# Side-chain preferences of a minibinder for pyrrolidone-carboxylate peptidase

The target is pyrrolidone-carboxylate peptidase from *Coprothermobacter proteolyticus*.

Target sequence: MSRILLTGFEPFGGEKVNPSELAVKQLEGKTIAGLEVVAGVLPVVTVKCIDEAVKLIEKYEPVAVLNVGQAGGRVELSIEKVAINVKDYRIPDNEGNQIRYAPVVEGGPDAYFATIPVEKIADSLVEKVIPASVSYTAGTYCCNEVFYGVSHYLRNNKPGVLNGFIHIPFILEQAAGAKPPRASMPLEVIVKGLEIAVEVVAEGLEK

Starting binder sequence: NYTEEEKEAVFRQMVDQYHDWDDAAQKGPLTPEAQEAKARHDSLMREILNPKSPLYKAFIGNQ

Here is the predicted structure of the unmutated complex.
């Protein structure tokens, strides 16, 4: 059975949870539209985040990779169109590294497009009443680094494997009682959104 | 027709505009400040991603 790899991230930035870890773990082991979901949790550490994602890809040999990360301040699921060749960490990573304006891959291209069906995923989510849009910015921190680094690895080693990134908002646990108030989405809505994203990816693979 | 220096300047502008948006959105994603910052960033990205734009060739067209 063909596999889809979902990645999430460990908690960072003083948060006690990361909704991307929680969401991908709820989907692990499911079969969605003929794809077996395999999952892994990435460290929030420069370079190591890419190395771990690559190890998971080599282990599971997936037909597609869907990376998931938290982005505070988002009000909906962001289906990322493009990864950019930059690290510019505004806070330290979980090992205290704070890289300032440097390439993810020295000498690599400036950008990679997602190869998952970004626009169709966003449209399908909205049709099913899940807030979502196409985003042109995965940031300059570990999320973008993984998106770019995995894209670069796949382009050079496994060019038929699809790759993409979905940013998700804070969940209710992170927002309840927060001062100032935080934009958030219930975890169960995020999980349903990721199921729909997997369904759309599976449809694209059948063509 | 962008030099490497001009391309670097656009790349830094893209990063700076993202950070402006991110900072504003952390305080309130629907405030006029956050919406204006998002609009500036999205406008530059749409230009970079538009095949008819000179920026597309500089960033994308050699891939």
């Amino acid at each position: 059975m063909s596999r889809i790899l979902l990645t999430g991230f460990e908690p960072f930035g003083g948060e006690k949870v990361n909704p991307s870890e929680l969401a991908v773990k709820q989907l692990e082991g499911k079969t969605i539209a003929g794809l077996e979901v395999v999952a892994g949790v990435l460290p929030v550490v420069t370079v190591k985040c890419i190395d771990e994602a690559v190890k998971l890809i080599e282990k599971y040999e997936p037909v597609a990779v869907l990376n998931v990360g938290q982005a505070g301040g988002r009000v909906e699921l962001s289906i990322e169109k493009v990864a950019i060749n930059v690290k510019d960490y505004r806070i330290p990573d979980n090992e205290g590294n704070q890289i300032r304006y440097a390439p993810v891959v020295e000498g690599g291209p400036d950008a990679y497009f997602a190869t998952i069906p970004v626009e169709k995923i966003a449209d399908s989510l909205v049709e099913k009443v899940i807030p979502a849009s196409v985003s042109y910015t995965a940031g300059t921190y570990c999320c973008n680094e993984v998106f770019y680094g995995v894209s670069h690895y796949l382009r050079n080693n496994k060019p038929g494997v699809l790759n993409g990134f979905i940013h998700i908002p804070f969940i209710l646990e992170q927002a309840a009682g927060a001062k100032p108030p935080r934009a958030s989405m219930p975890l169960e809505v995020i999980v349903k959104g990721l199921e729909i994203a997997v369904e759309v990816v599976a449809e694209g693979l059948e063509k | 027709n962008y030099t490497e220096e001009e391309k670097e300047a656009v790349f830094r502008q893209m990063v700076d505009q993202y950070h402006d948006w991110d900072d504003a959105a952390q305080k309130g994603p629907l405030t006029p400040e956050a919406q204006e910052a998002k609009a500036r960033h999205d406008s530059l990205m749409r230009e970079i991603l538009n095949p008819k734009s000179p920026l597309y060739k500089a960033f994308i067209g050699n891939q």

All structures and binding effects described here are computed predictions, not experimental measurements.

## The Tyr101 and Phe113 surfaces and the Gly72 loop

The first variant makes three edits in binder helix 1: Glu8→Asp, Phe11→Met and Ala25→Lys. Originally, Glu8 hydrogen-bonds to target Tyr101, Phe11 lies against target Ile84, Asn85, Val86 and Tyr101, and Ala25 grazes target Gly73. The variant is predicted to bind better and becomes the working design, the basis for further edits and comparisons. Asp8 adds a backbone hydrogen bond to Tyr101, Met11 keeps most of the old packing, and Lys25 reaches target Gly73, Arg74 and the Gly72 backbone. The helix may sit more snugly at both ends, though no single edit can be credited.

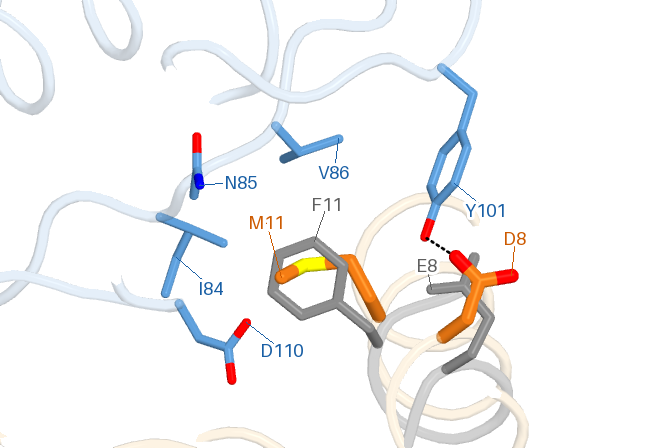
Phe11→Met and Glu8→Asp beside target Ile84, Val86 and Tyr101, with old side chains in gray, new ones in orange and target residues in blue. Dashes in these pictures mark polar contacts in a single prediction; the text counts only contacts that most of the models share.

Lys25→Leu is then combined with Met45→Val and Leu49→Val in helix 2. Lys25 lies along the target's Gly72 loop, Met45 touches target Tyr136, and Leu49 spans target Val82, Phe113 and Tyr136. This variant comes out behind in the prediction. Leu25 retains only Gly73 and Val49 only Phe113, while Val45 still meets Tyr136. The lost hydrogen bond to Gly72 may contribute, as may valine's shorter reach and lower helix propensity.

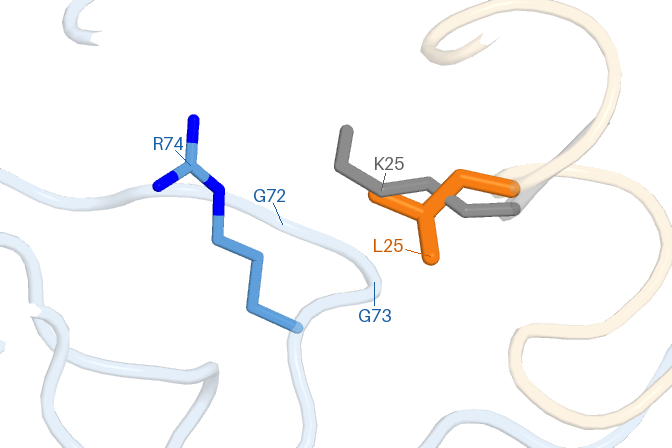
Lys25→Leu beside target Gly72, Gly73 and Arg74.

Arg12→Leu in helix 1 and Tyr56→Phe in helix 3 replace residues resting against target Tyr101 and Phe113, respectively. Together they are expected to hurt binding and are set aside. Both new residues keep those partners, and the Leu12 backbone bonds to Tyr101, but binder Asp8 loses a hydrogen bond to that tyrosine. Binder Val15 and Leu49 also lose some packing, suggesting that the more hydrophobic pair unsettles neighboring contacts.

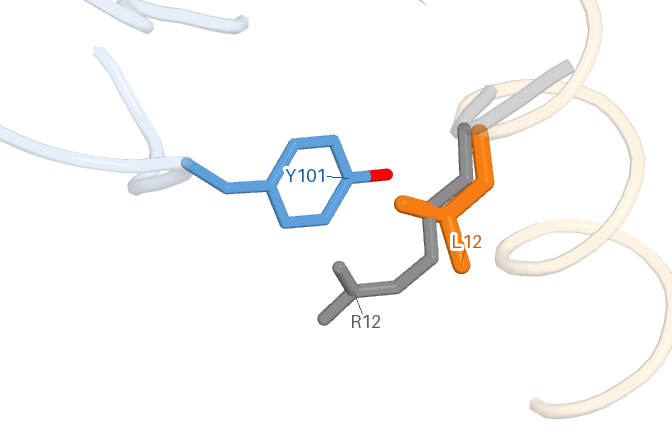
Arg12→Leu next to target Tyr101.

Another variant joins Arg12→Met with Phe59→Gln in helix 3 and Gln63→Ile in the tail. Arg12 touches target Tyr101, Phe59 touches target Asp110, and Gln63 meets target Pro109 while bonding to the backbone of target Ala111. The edits are predicted to diminish binding sharply. Met12 stays on Tyr101, Gln59 forms hydrogen bonds with Asp110 and Ala111, and Ile63, whose side chain cannot hydrogen-bond, moves to target Phe113. Binder Asp8 and Met11 both lose contacts with Tyr101, so losses in helix 1 and the tail probably outweigh the new bonds.

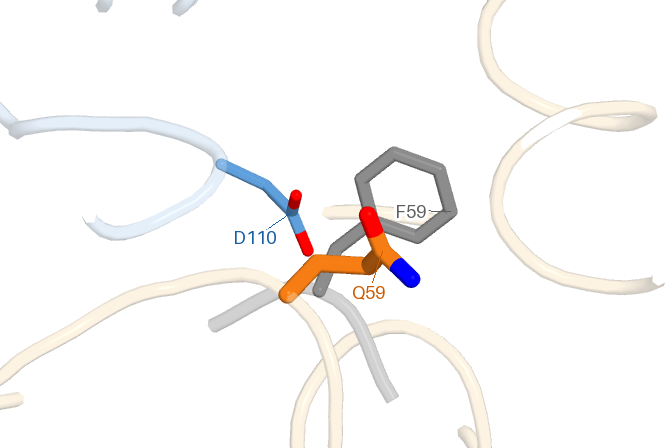
Phe59→Gln next to target Asp110.

Trp21→Glu, Lys25→Trp, Met45→Val and Ile60→Glu span all three helices. On the target, the old residues contact Arg74, the Gly72 loop, Tyr136 and Phe113, respectively. The variant is predicted to bind far worse and is dropped. It cannot be placed reliably on the target, so no contacts are available to explain the result. Putting charged glutamates where hydrophobic side chains lay is one plausible cause.

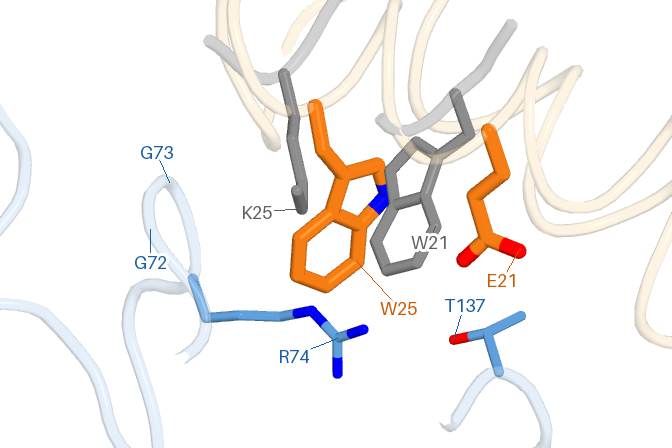
Lys25→Trp and Trp21→Glu with target Gly72, Gly73, Arg74 and Thr137.

Met11→Trp and Arg12→Phe come next, with Pro29→Thr in the loop after helix 1. Met11 covers target Ile84, Val86 and Tyr101, Arg12 shares Tyr101, and Pro29 leans on target Val75. In the prediction, this variant falls far behind the working design. Trp11 touches Ile84 and target Asp110 but leaves Val86 and Tyr101, Phe12 hardly reaches Tyr101, and Thr29 has no lasting partner. Binder Val15 also loses target Val86 and Asp88, which suggests that the adjacent aromatic rings are too bulky for helix 1 to settle.

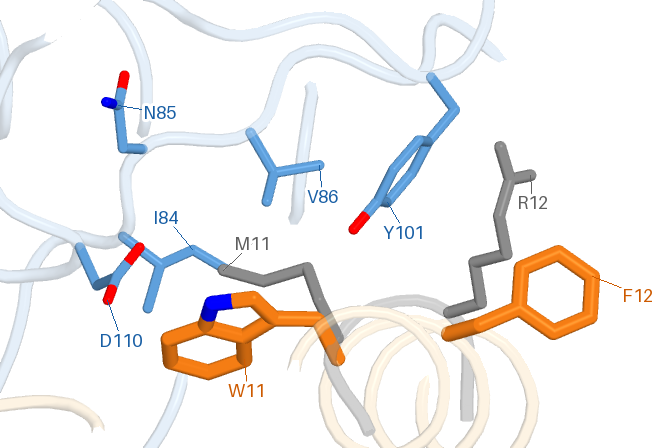
Met11→Trp and Arg12→Phe near target Ile84, Val86, Tyr101 and Asp110.

## The hydrophobic patch around Val82

Lys25→Ala removes the long side chain lying along the target's Gly72 loop, while Ile60→Met changes a helix 3 residue that touches target Phe113. The pair is predicted to boost binding, and both edits enter the working design. Ala25 contacts only target Gly73, whereas Met60 extends across target Val82, Ala111 and Phe113. Flexible, unbranched methionine probably fills this patch better than isoleucine, although its effect is not isolated.

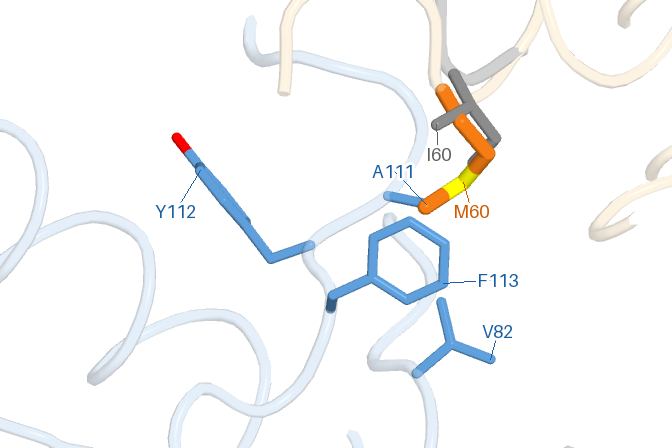
Ile60→Met among target Val82, Ala111, Tyr112 and Phe113.

Met11→Ile is paired with Leu49→Phe. Beforehand, Met11 contacts target Ile84, Val86 and Tyr101, and Leu49 contacts target Val82, Phe113 and Tyr136. Predicted binding is essentially unchanged, so neither edit is kept. Phe49 adds Ile84 and target Ala111 to the old contacts, while Ile11 gives up Ile84. A gain at one position may offset a loss at the other, or both edits may be neutral.

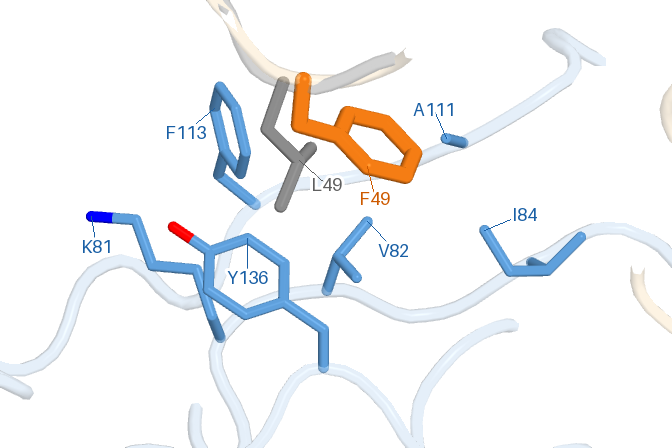
Leu49→Phe among target Val82, Ile84, Ala111, Phe113 and Tyr136.

## Helix 1 and its loop, facing Val75, Arg90 and Thr137

Leu30→Tyr and Thr31→Ser alter binder loop residues that have no persistent contact with the target. The variant is predicted to bind worse and is discarded. Tyr30 reaches target Val75, and Ser31 stays free. Elsewhere, hydrogen bonds from binder Gln26 to target Gly72 and from binder His41 to target Thr137 disappear, which may cost more than the new packing returns.

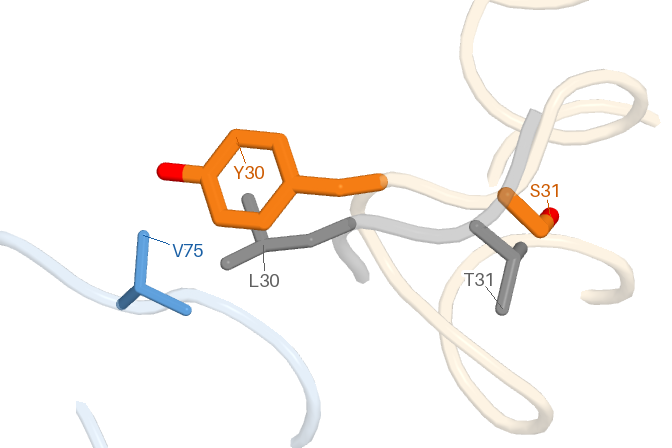
Leu30→Tyr and Thr31→Ser with target Val75.

His19→Lys and Ala25→Thr both fall in helix 1. His19 sits against target Asp88 and Arg90 and hydrogen-bonds to target Thr140, while Ala25 touches target Gly73. These edits are expected to hurt binding, and the working design stands. Lys19 forms a salt bridge with Asp88 but lacks the Thr140 bond, and Thr25 finds no new partner. Histidine's compact ring probably suits this polar site better than a flexible positive side chain beside Arg90.

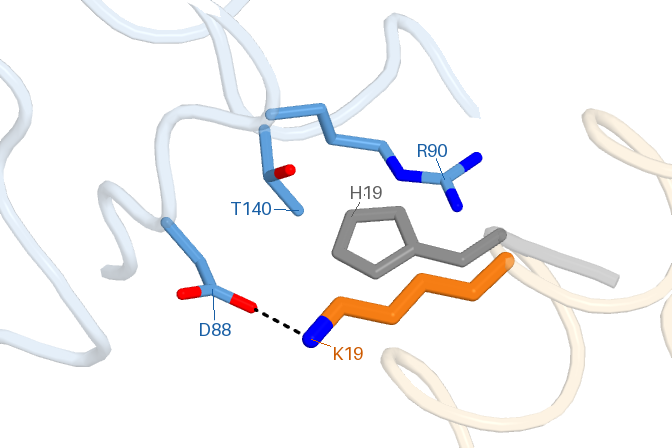
His19→Lys with target Asp88, Arg90 and Thr140.

A broader variant combines Tyr18→Asp in helix 1, Leu30→Tyr in the loop, Arg46→Leu in helix 2 and Phe59→Met in helix 3. Tyr18 lies over target Thr137 and Gly139, Leu30 has no regular partner, Arg46 touches target Tyr136, and Phe59 touches target Asp110. It comes out slightly ahead in the prediction, and all four edits are carried forward. Asp18 hydrogen-bonds to Thr137, Tyr30 meets target Val75, and Leu46 and Met59 keep the old partners. Binder Asp22 also gains a salt bridge with target Arg90, while binder His41 loses its bond to Thr137. The new polar contacts may explain the small gain; Tyr30, which also appears in a losing variant, has no clear benefit of its own.

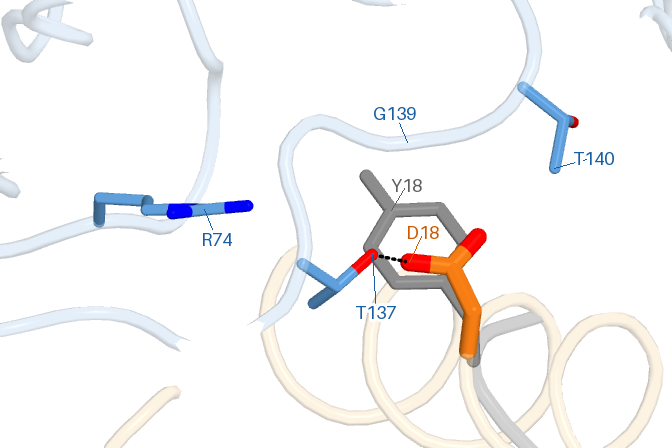
Tyr18→Asp with target Arg74, Thr137, Gly139 and Thr140.

## Helix 1 along Arg74 and Ile84

Ala25→Lys returns, now with Ser43→Ala in helix 2. Ala25 touches target Gly73, and Ser43 makes no sustained target contact. The prediction puts this variant level with the working design, which is retained. Lys25 adds contact with target Arg74, while Ala43 stays off the interface. Repulsion between the lysine and arginine may cancel the extra packing, and binder Asp8 and Met11 also lose contacts with target Tyr101.

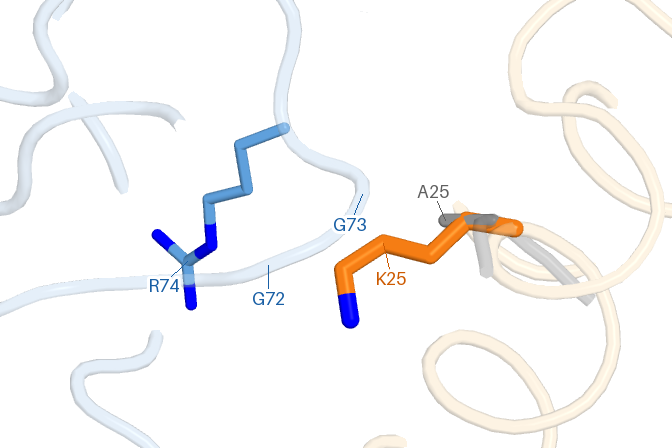
Ala25→Lys beside target Gly72, Gly73 and Arg74.

Met14→Trp, Asp23→Glu and Gln26→Leu in helix 1 accompany Met59→Tyr in helix 3. The old residues meet target Ile84, Arg90 (through a salt bridge), Gly72 and Asp110, respectively. This combination is predicted to diminish binding and is not adopted. All those partners remain, with Trp14 adding target Thr137 and Leu26 adding target Phe170, so the direct contacts do not explain the decline. Binder Met11, Asp18 and His41 each lose some packing, perhaps through crowding by the tryptophan.

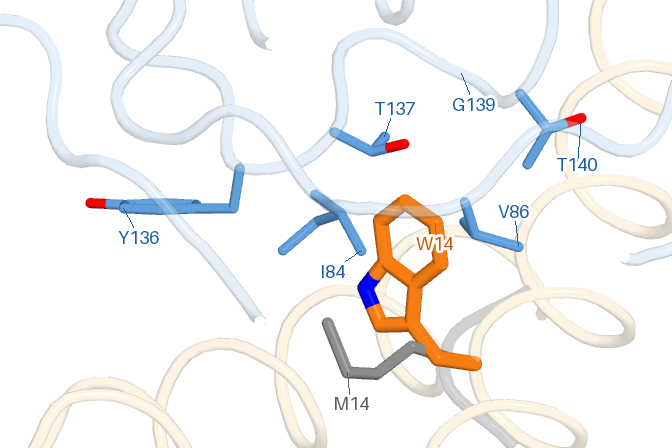
Met14→Trp near target Ile84, Val86, Tyr136 and Thr137.

Met14→Leu is tried together with Ala25→Lys and Ser43→Ala. Met14 rests on target Ile84 and Ala25 on target Gly73, while Ser43 has no stable partner. The variant is predicted to bind better and becomes the working design. Lys25 again lies against target Gly73 and Arg74, neither Leu14 nor Ala43 holds a target contact, and binder Met45 gains target Val82. Because the other two edits were neutral as a pair, the difference points to Met14→Leu in this setting. Its contacts offer no explanation, but leucine may improve packing within the binder.

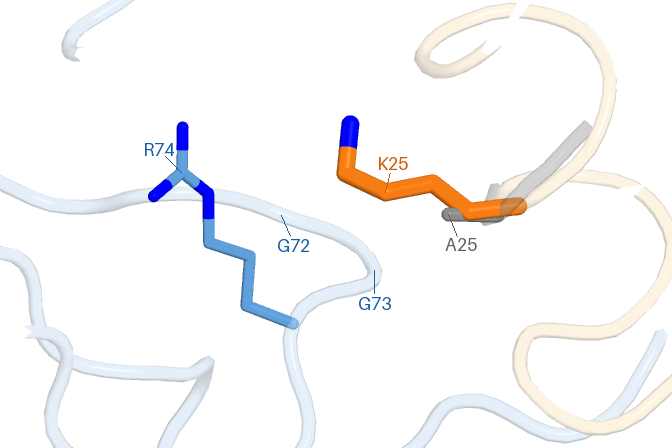
Ala25→Lys alongside the target loop of Gly72, Gly73 and Arg74.

## The whole interface

This last working design is the best overall. It is predicted to bind far better than the starting design, with a confidently modelled interface. It carries Glu8→Asp, Phe11→Met, Met14→Leu, Tyr18→Asp, Ala25→Lys, Leu30→Tyr, Ser43→Ala, Arg46→Leu, Phe59→Met and Ile60→Met.

Final binder sequence: NYTEEEKDAVMRQLVDQDHDWDDAKQKGPYTPEAQEAKARHDALMLEILNPKSPLYKAMMGNQ

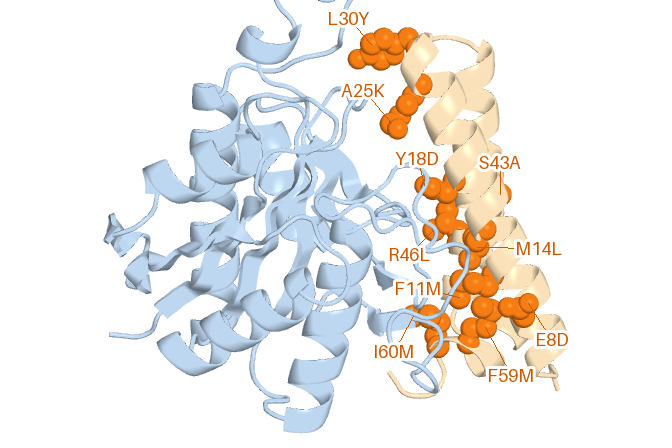
The whole final complex, with the target in pale blue, the binder in pale orange and side chains that differ from the start as orange spheres.

The predictions favor medium-sized hydrophobic side chains on two target surfaces. Binder Met11 and Val15 cover the patch formed by Ile84, Val86 and Tyr101, with binder Asp8 and Arg12 flanking the tyrosine. Binder Met45, Leu46, Leu49 and Met60 cover the patch formed by Val82, Phe113 and Tyr136. Leucine is favored at binder position 14 even without a lasting target contact.

Around these surfaces, the favored design matches polar partners. Binder Lys7 pairs with target Asp110, and binder Asp22 and Asp23 with target Arg90. Binder Asp18 and His19 hydrogen-bond to target Thr137 and Thr140, respectively, while binder Gln26 and Gln63 bond to the target backbone. Binder Trp21 and Pro29 cover target Arg74 and Val75, and binder position 25 accepts alanine or lysine.

Since edits were made in groups, the cautions are tentative. In the binder, the predictions disfavor tryptophan at 11 or 14, hydrophobic replacements for Arg12 or Gln63, lysine at 19, valine at 45 or 49, and glutamate at 21 or 60. They also warn against gaining a local contact at the expense of established ones, especially around target Tyr101.